The target is the chemotaxis protein CheW from Enterocloster: MQADYERELLGFTGRERNYAVELSYVEEICFDIKISKIPCLPHYFIGMFHYRGAILPVAQLEEQSKDEQKRQVLLVLSCNGYRLGVVIPGDPYVISFEELKRIEHPEQPEFEGVWKVQDILRAGRGLTFLLDVEKTVEAMVIYK

The starting design is a 65-residue minibinder: MTKEERFEAAREEERRTQHALGRVWSELSKHVHGMSADDMIQAVYDVGVANQKRFDKLFAEIENS

The two are predicted to dock like this:
Amino acid sequence: MQADYERELLGFTGRERNYAVELSYVEEICFDIKISKIPCLPHYFIGMFHYRGAILPVAQLEEQSKDEQKRQVLLVLSCNGYRLGVVIPGDPYVISFEELKRIEHPEQPEFEGVWKVQDILRAGRGLTFLLDVEKTVEAMVIYK
Amino acid sequence: MTKEERFEAAREEERRTQHALGRVWSELSKHVHGMSADDMIQAVYDVGVANQKRFDKLFAEIENS
């Protein structure tokens, strides 16, 4: 069964899982960034990023190792008037429509509460969790 | 209340406090405010530090009870 996505996906590989977001949500990929760490936040938030004159909440899917913290990559996601920074593990890569031709549609797996999953895909690097950016942003910033 | 029950109560209060700060911060990201970005970052940071100190002290007091 084929995925029906109009646009390419941006993939990134964590220590345990491969992740993706629809490229249309990605406003910018920032390299060599400095995050202002904020204590006593929910575990999925790490701090703030000064982005083009505004502040941006910054979250992480997986805790960064000290080596990963030396060269952090930040996705600036934009959805429904909100912006969210996500520190990702490793360098991101584009997943083309051709790579998505073999798609498994299992029952929605249980994933961490705030991070919502839209689908599970088989792509070039293996099993990939397509994050639901809109619902994730709602869980973090709009909806409770 | 047992020591274990006090730890659980403190952890729940900590989670609620973390979420409250996270929600305030998330709302700040929606708009340009009258405060500068640096002032907003400092304000959120100061609250986070105060909360962390509060809970560190609380957990230490429970442990030593």

The site on the target combines strand residues such as I38, M48, H50, I55 and P57 with loops around L41 and G81, neighbouring Y82 and R83, and the stretch from M140 to Y143. All structures and binding changes here are computed, and none has been measured in the lab.

Should the paired binder replacements A37P and V49A go into the affinity-maturation round? Yes, they are predicted to boost binding, and this mutant becomes the running best. The starting design has no reliable placement on the target. Now P37, in the binder's second helix, rests against target H50, G53 and A54, while A49 only grazes target P39. Because the replacements arrive together, neither can take the credit alone.

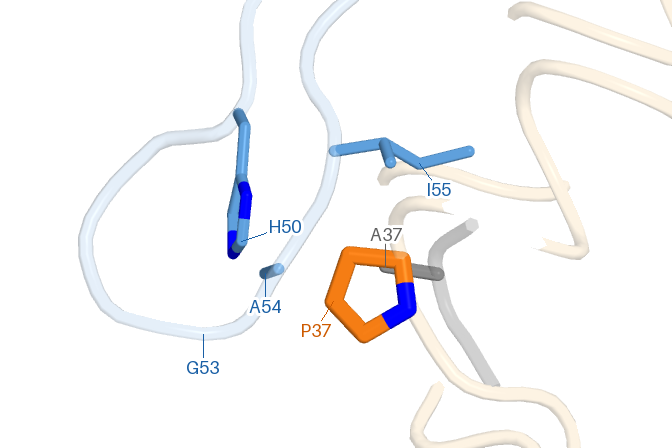
A37P near target H50, G53 and A54, with the old side chain gray, the new one orange and target residues blue. The close-ups each come from a single predicted structure, whose polar contacts are dashed; some don't hold up in repeat predictions, and the text doesn't count them.

Does D38E improve recognition of the target? No, predicted recognition is about the same, so D38 stays. In the second helix, this aspartate only brushes target H50. The longer glutamate keeps the negative charge but finds no steady partner, and binder P37 loses contact with target A54 at no evident cost.

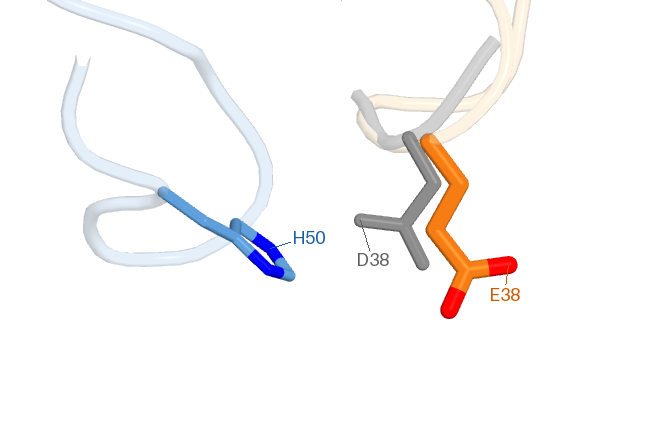
D38E beside target H50.

Does the mutant with Q18F and H19I weaken or strengthen the association? It weakens it greatly in the prediction. On the binder's first helix, Q18 lies against target C40, L41 and P42, and H19 against target P42, Y44 and Y143. With both made hydrophobic, the binder has no dependable pose, and either replacement could be responsible.

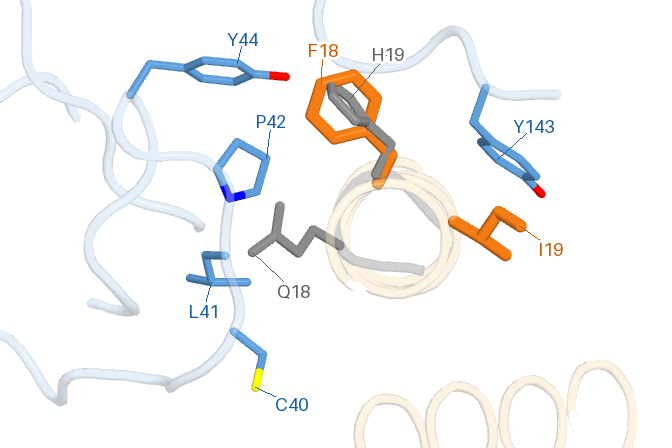
Q18F and H19I with target C40, L41, P42, Y44 and Y143.

Is it true, as a colleague thinks, that the W25M mutant binds more poorly than the running best? No, it is predicted to bind more strongly and becomes the new running best. In the first helix, methionine keeps tryptophan's contacts with target L41, G47, M48 and P57, giving up target F45. Binder L28 now reaches target I55, and binder S29 meets target L56 and R83. The slimmer, flexible side chain may let the helix settle more snugly.

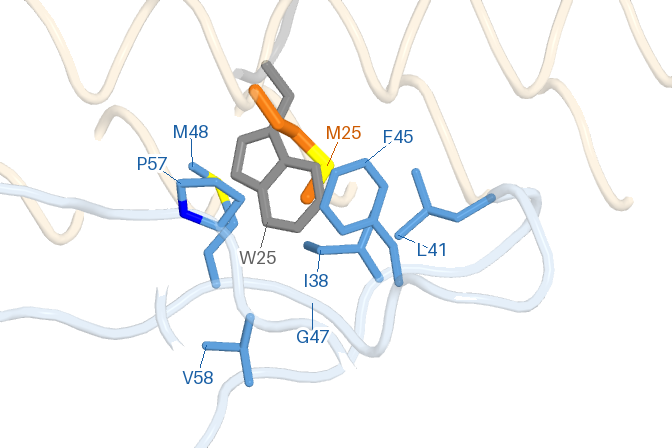
W25M among target L41, F45, G47, M48 and P57.

With E27L, does the binder become less sticky toward the target? Yes, it is modelled as less sticky. Binder E27, on the first helix, both lies against target Y82 and hydrogen-bonds to it. Leucine cannot make that bond and touches target V141 instead. A new contact between binder S26 and target M140 apparently fails to compensate.

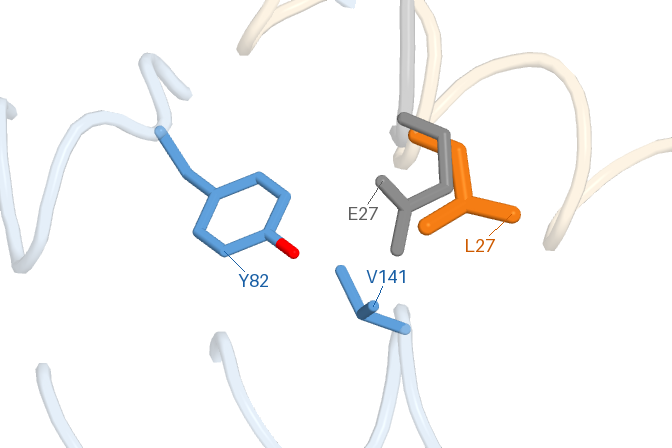
E27L with target Y82 and V141.

Would P37V hurt the binder's grip? Yes, it is expected to weaken binding. Valine meets target H50, G53 and A54 just as proline does, but the first helix's contacts change. Binder M25, S26 and S29 gain partners, while binder R23 loses target V141 and binder E27 loses target Y82, hydrogen bond included. Proline's rigid backbone may help position the helices.

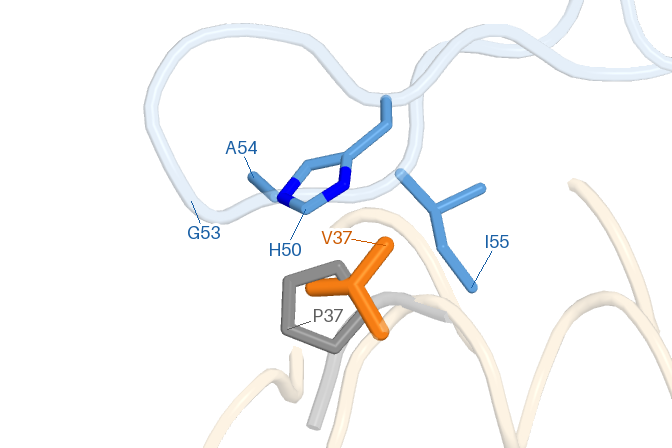
P37V beside target H50, G53 and A54.

Should D38T be taken into affinity maturation? No, it is predicted to undermine binding severely. In the present running best, binder D38 hydrogen-bonds to target H50, and the threonine mutant cannot be placed with confidence. Since glutamate is tolerated in an earlier background without a steady contact, negative charge may matter more than that particular bond.

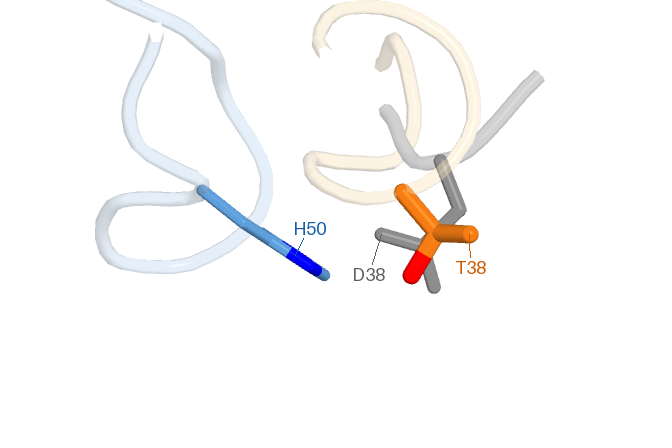
D38T laid onto the earlier design's pose, near target H50.

Does M25F confer better recognition of the target? No, computed recognition is far worse. Phenylalanine keeps methionine's partners and adds target F45, and binder S26 gains target V141. However, binder H19 loses its hydrogen bond to target Y44, and binder E27 and K30 lose their packing against target Y82 and G81. As with tryptophan, a rigid ring here may seat the rest of the helix less well.

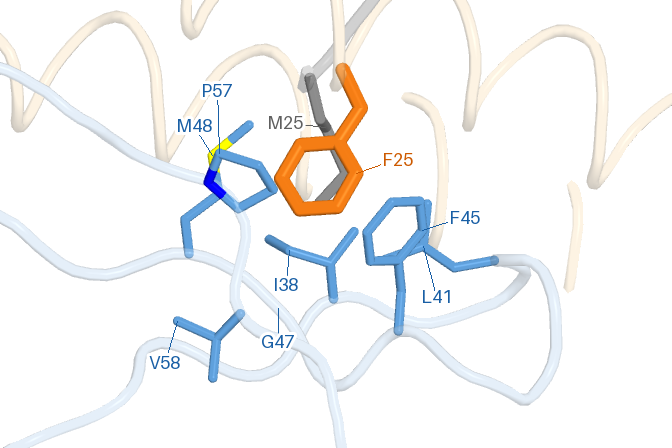
M25F among target L41, F45, G47, M48 and P57.

Does G48Y weaken or strengthen the binder's association with the target? It sharply weakens the predicted association. Binder G48, in the second helix, makes only glancing contact with target P39 and C40, and with tyrosine no credible complex emerges. There may simply be no room for a ring where the helix passes this loop.

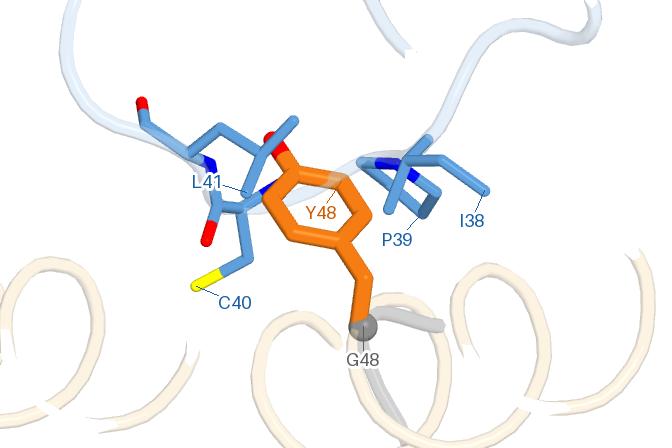
G48Y laid onto the earlier design's pose, by target P39 and C40.

Is a colleague right that the mutant with S29R and D38L binds more poorly than the running best? Yes, it is predicted to bind far more poorly. Binder S29 nestles against target L56 and R83 and hydrogen-bonds to the latter's backbone, while binder D38 bonds to target H50. The mutant has no reliable pose. Crowding by arginine or loss of the acidic group could each explain that.

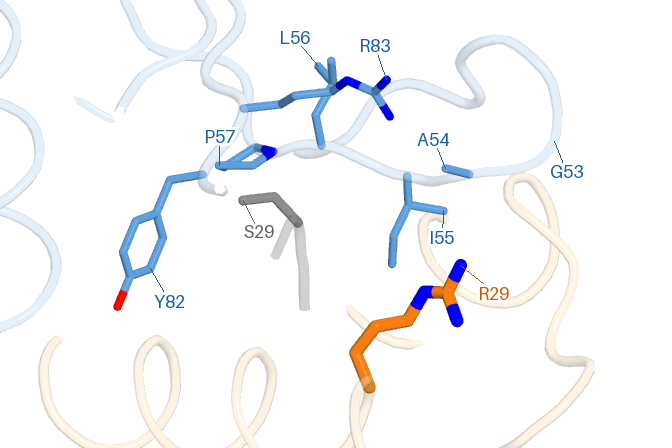
S29R laid onto the earlier design's pose, near target L56, P57 and R83.

Does I41V leave the binder less sticky? No, it is modelled as about equally sticky, and I41 stays. From the second helix, isoleucine touches target M48, H50 and I55, whereas the shorter valine keeps only M48. Binder P37 also loses target A54. These contacts seem dispensable, at least while a branched hydrophobic side chain remains.

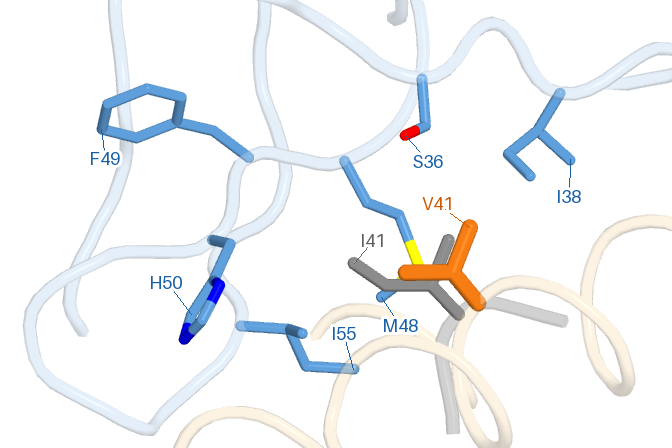
I41V with target M48, H50 and I55.

Would G48L loosen the binder's grip? Yes, predicted binding falls steeply. Where glycine skims target P39 and C40, leucine leaves the binder without a convincing placement. An aliphatic side chain thus fares like the aromatic one, which suggests that bulk is the problem.

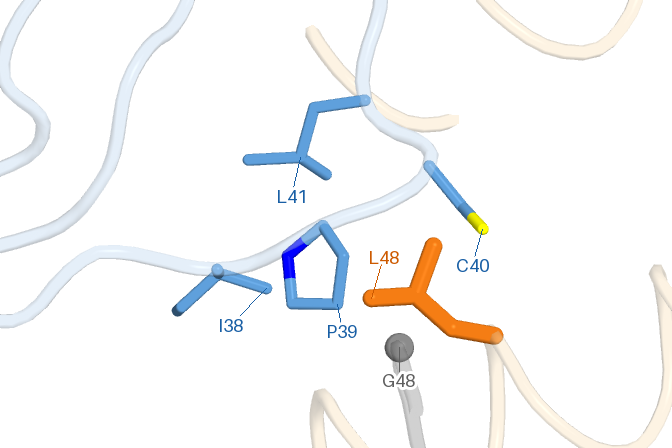
G48L beside target I38, P39, C40 and L41.

Does V44F belong in the affinity-maturation round? No, it is expected to undermine binding. Binder V44, in the second helix, sits against target I38 and M48. Phenylalanine retains only target M48, and neighbouring binder Y45 also loses target I38. The ring is hydrophobic but is perhaps too large to fit this patch.

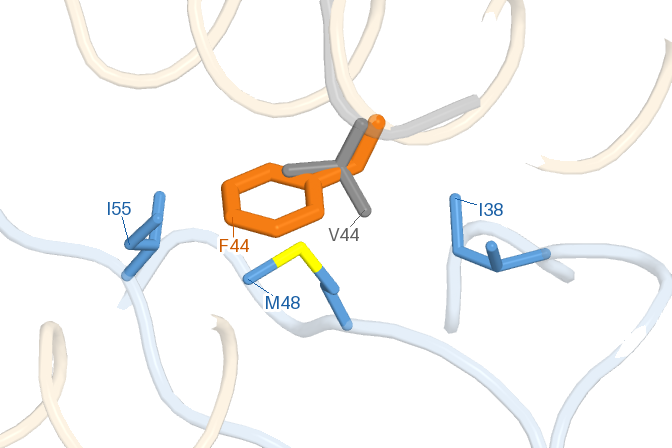
V44F with target I38, M48 and I55.

Do G22N and Y45W together improve recognition? No, predicted recognition worsens greatly. Binder G22, on the first helix, lightly touches target L41 and F45, while binder Y45 lies on target I38 and P39. Both replacements add bulk, and no trustworthy pose remains. Crowding is plausible, but it cannot be pinned on either position.

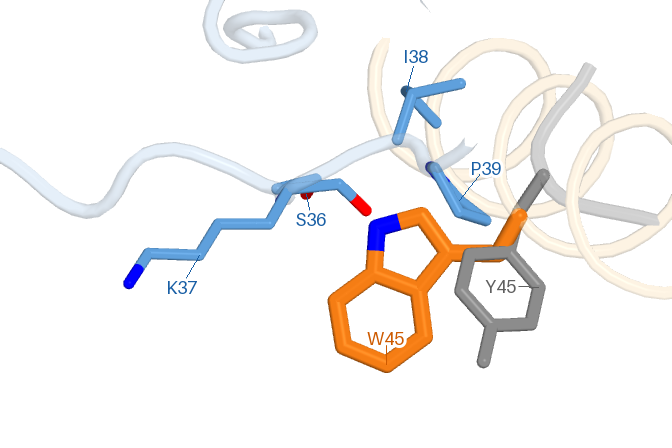
Y45W laid onto the earlier design's pose, near target I38 and P39.

Do Q18W and S29Y weaken or strengthen the association? They weaken the modelled association by a wide margin. Binder Q18 normally meets target C40, L41 and P42, and binder S29 bonds to the backbone of target R83. With large aromatics at both positions, the binder's placement becomes uncertain. Smaller polar residues may suit these spots, although neither replacement is tested alone.

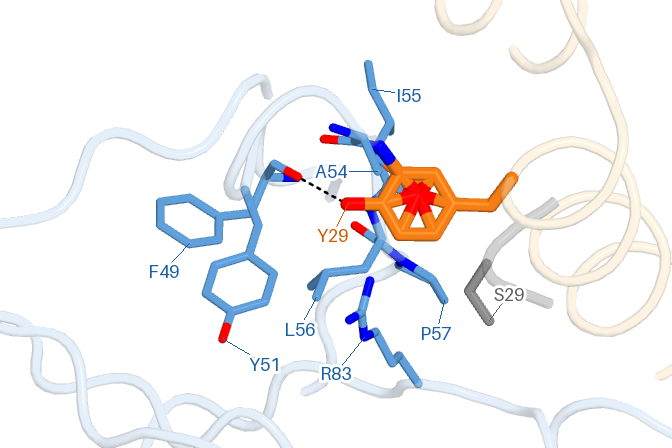
S29Y among target I55, L56, P57 and R83.

Is it true, as a colleague suspects, that the mutant with E27I and P37Q binds more poorly? Yes, far more poorly in the prediction. It gives up both the glutamate that bonds to target Y82 and the proline resting on target H50, G53 and A54, and it has no dependable pose. This agrees with the setbacks from E27L and P37V, though the share of each replacement is unknown.

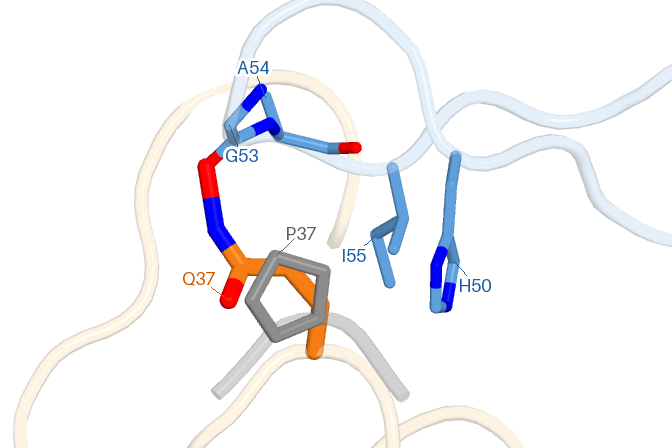
P37Q near target H50, G53 and A54.

With V44E, does the binder lose stickiness? Yes, it is predicted to be much less sticky. Valine covers the hydrophobic side chains of target I38 and M48, whereas the glutamate mutant cannot be reliably placed. Burying a charge there is probably costly. Together with V44F, this points to a compact, nonpolar residue.

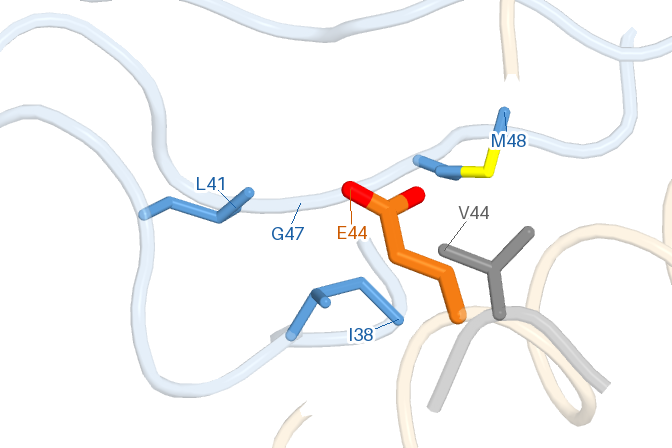
V44E laid onto the earlier design's pose, by target I38 and M48.

Would L21Y hurt the binder's hold on the target? Yes, it is expected to weaken binding. On the first helix, tyrosine keeps leucine's contact with target L41 and adds target I38, while binder M25 gains target F45. But binder H19 loses its hydrogen bond to target Y44, and binder E27 and S29 no longer pack against target Y82 and R83. The larger side chain may nudge the helix out of position.

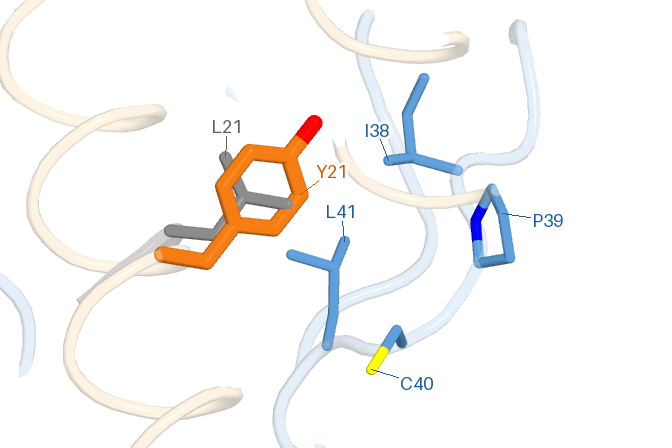
L21Y beside target I38 and L41.

Should S26L go into the affinity-maturation round? Yes, it is predicted to boost binding greatly, and this mutant becomes the running best. Serine, on the first helix, only skims target F45, P57, Y82, M140 and V141. Leucine packs against all but V141, apparently filling a hydrophobic hollow. Binder H19 trades target P42 and Y44 for a hydrogen bond to the backbone of target M140. Target Y143 also gains a hydrogen bond from binder E12 and contact with binder R16.

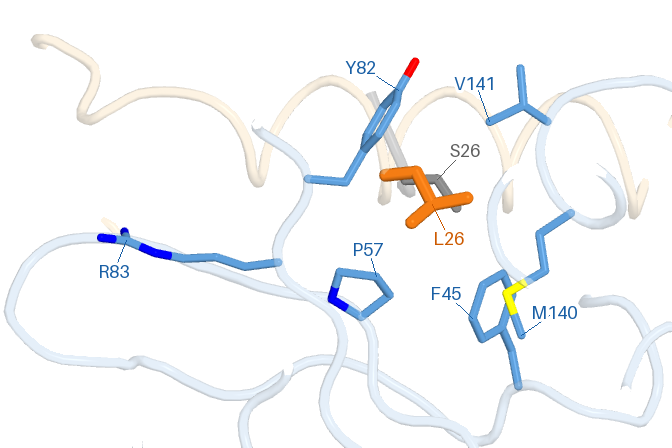
S26L among target F45, P57, Y82, M140 and V141.

The best design overall carries W25M, S26L, A37P and V49A, and is predicted to bind far better than the start, with a confidently modelled interface: MTKEERFEAAREEERRTQHALGRVMLELSKHVHGMSPDDMIQAVYDVGAANQKRFDKLFAEIENS

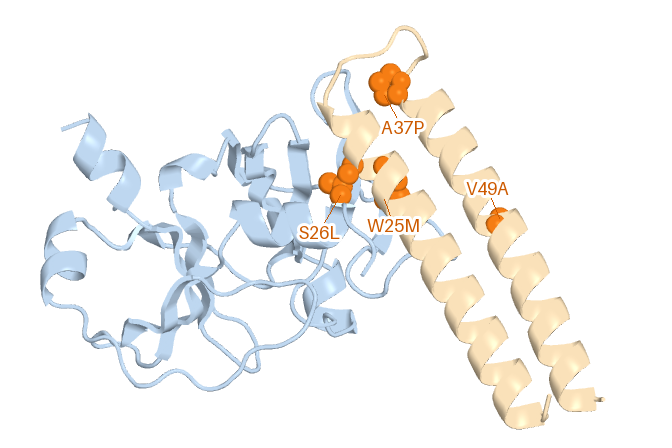
The whole final complex, with the target pale blue, the binder pale orange and the side chains that differ from the start as orange spheres.

Against this target, the predictions favor a hydrophobic centre of well-fitted, nonaromatic side chains. On the binder's first helix, that means leucine at 21 against target L41, flexible methionine at 25 against target L41, M48 and P57, and leucine at 26 among target F45, P57, Y82 and M140. On the second, they favor proline at 37 by target H50 and G53, isoleucine or valine at 41 on target M48, and compact valine at 44 on target I38 and M48.

Around that centre, the favored binder keeps polar partners: E27 for target Y82, an acidic residue at 38 near target H50, S29 for the backbone of target R83, and H19 for the backbone of target M140 and V141. Binder Q18, G22 and Y45 also seem worth keeping, though they, like H19 and S29, are changed only in double mutants. The predictions argue against aromatic rings at binder positions 21, 25 and 44, a negative charge at 44, and bulky replacements for glycine at 48. Extra contact at one position can come at the expense of contacts along the rest of the helix.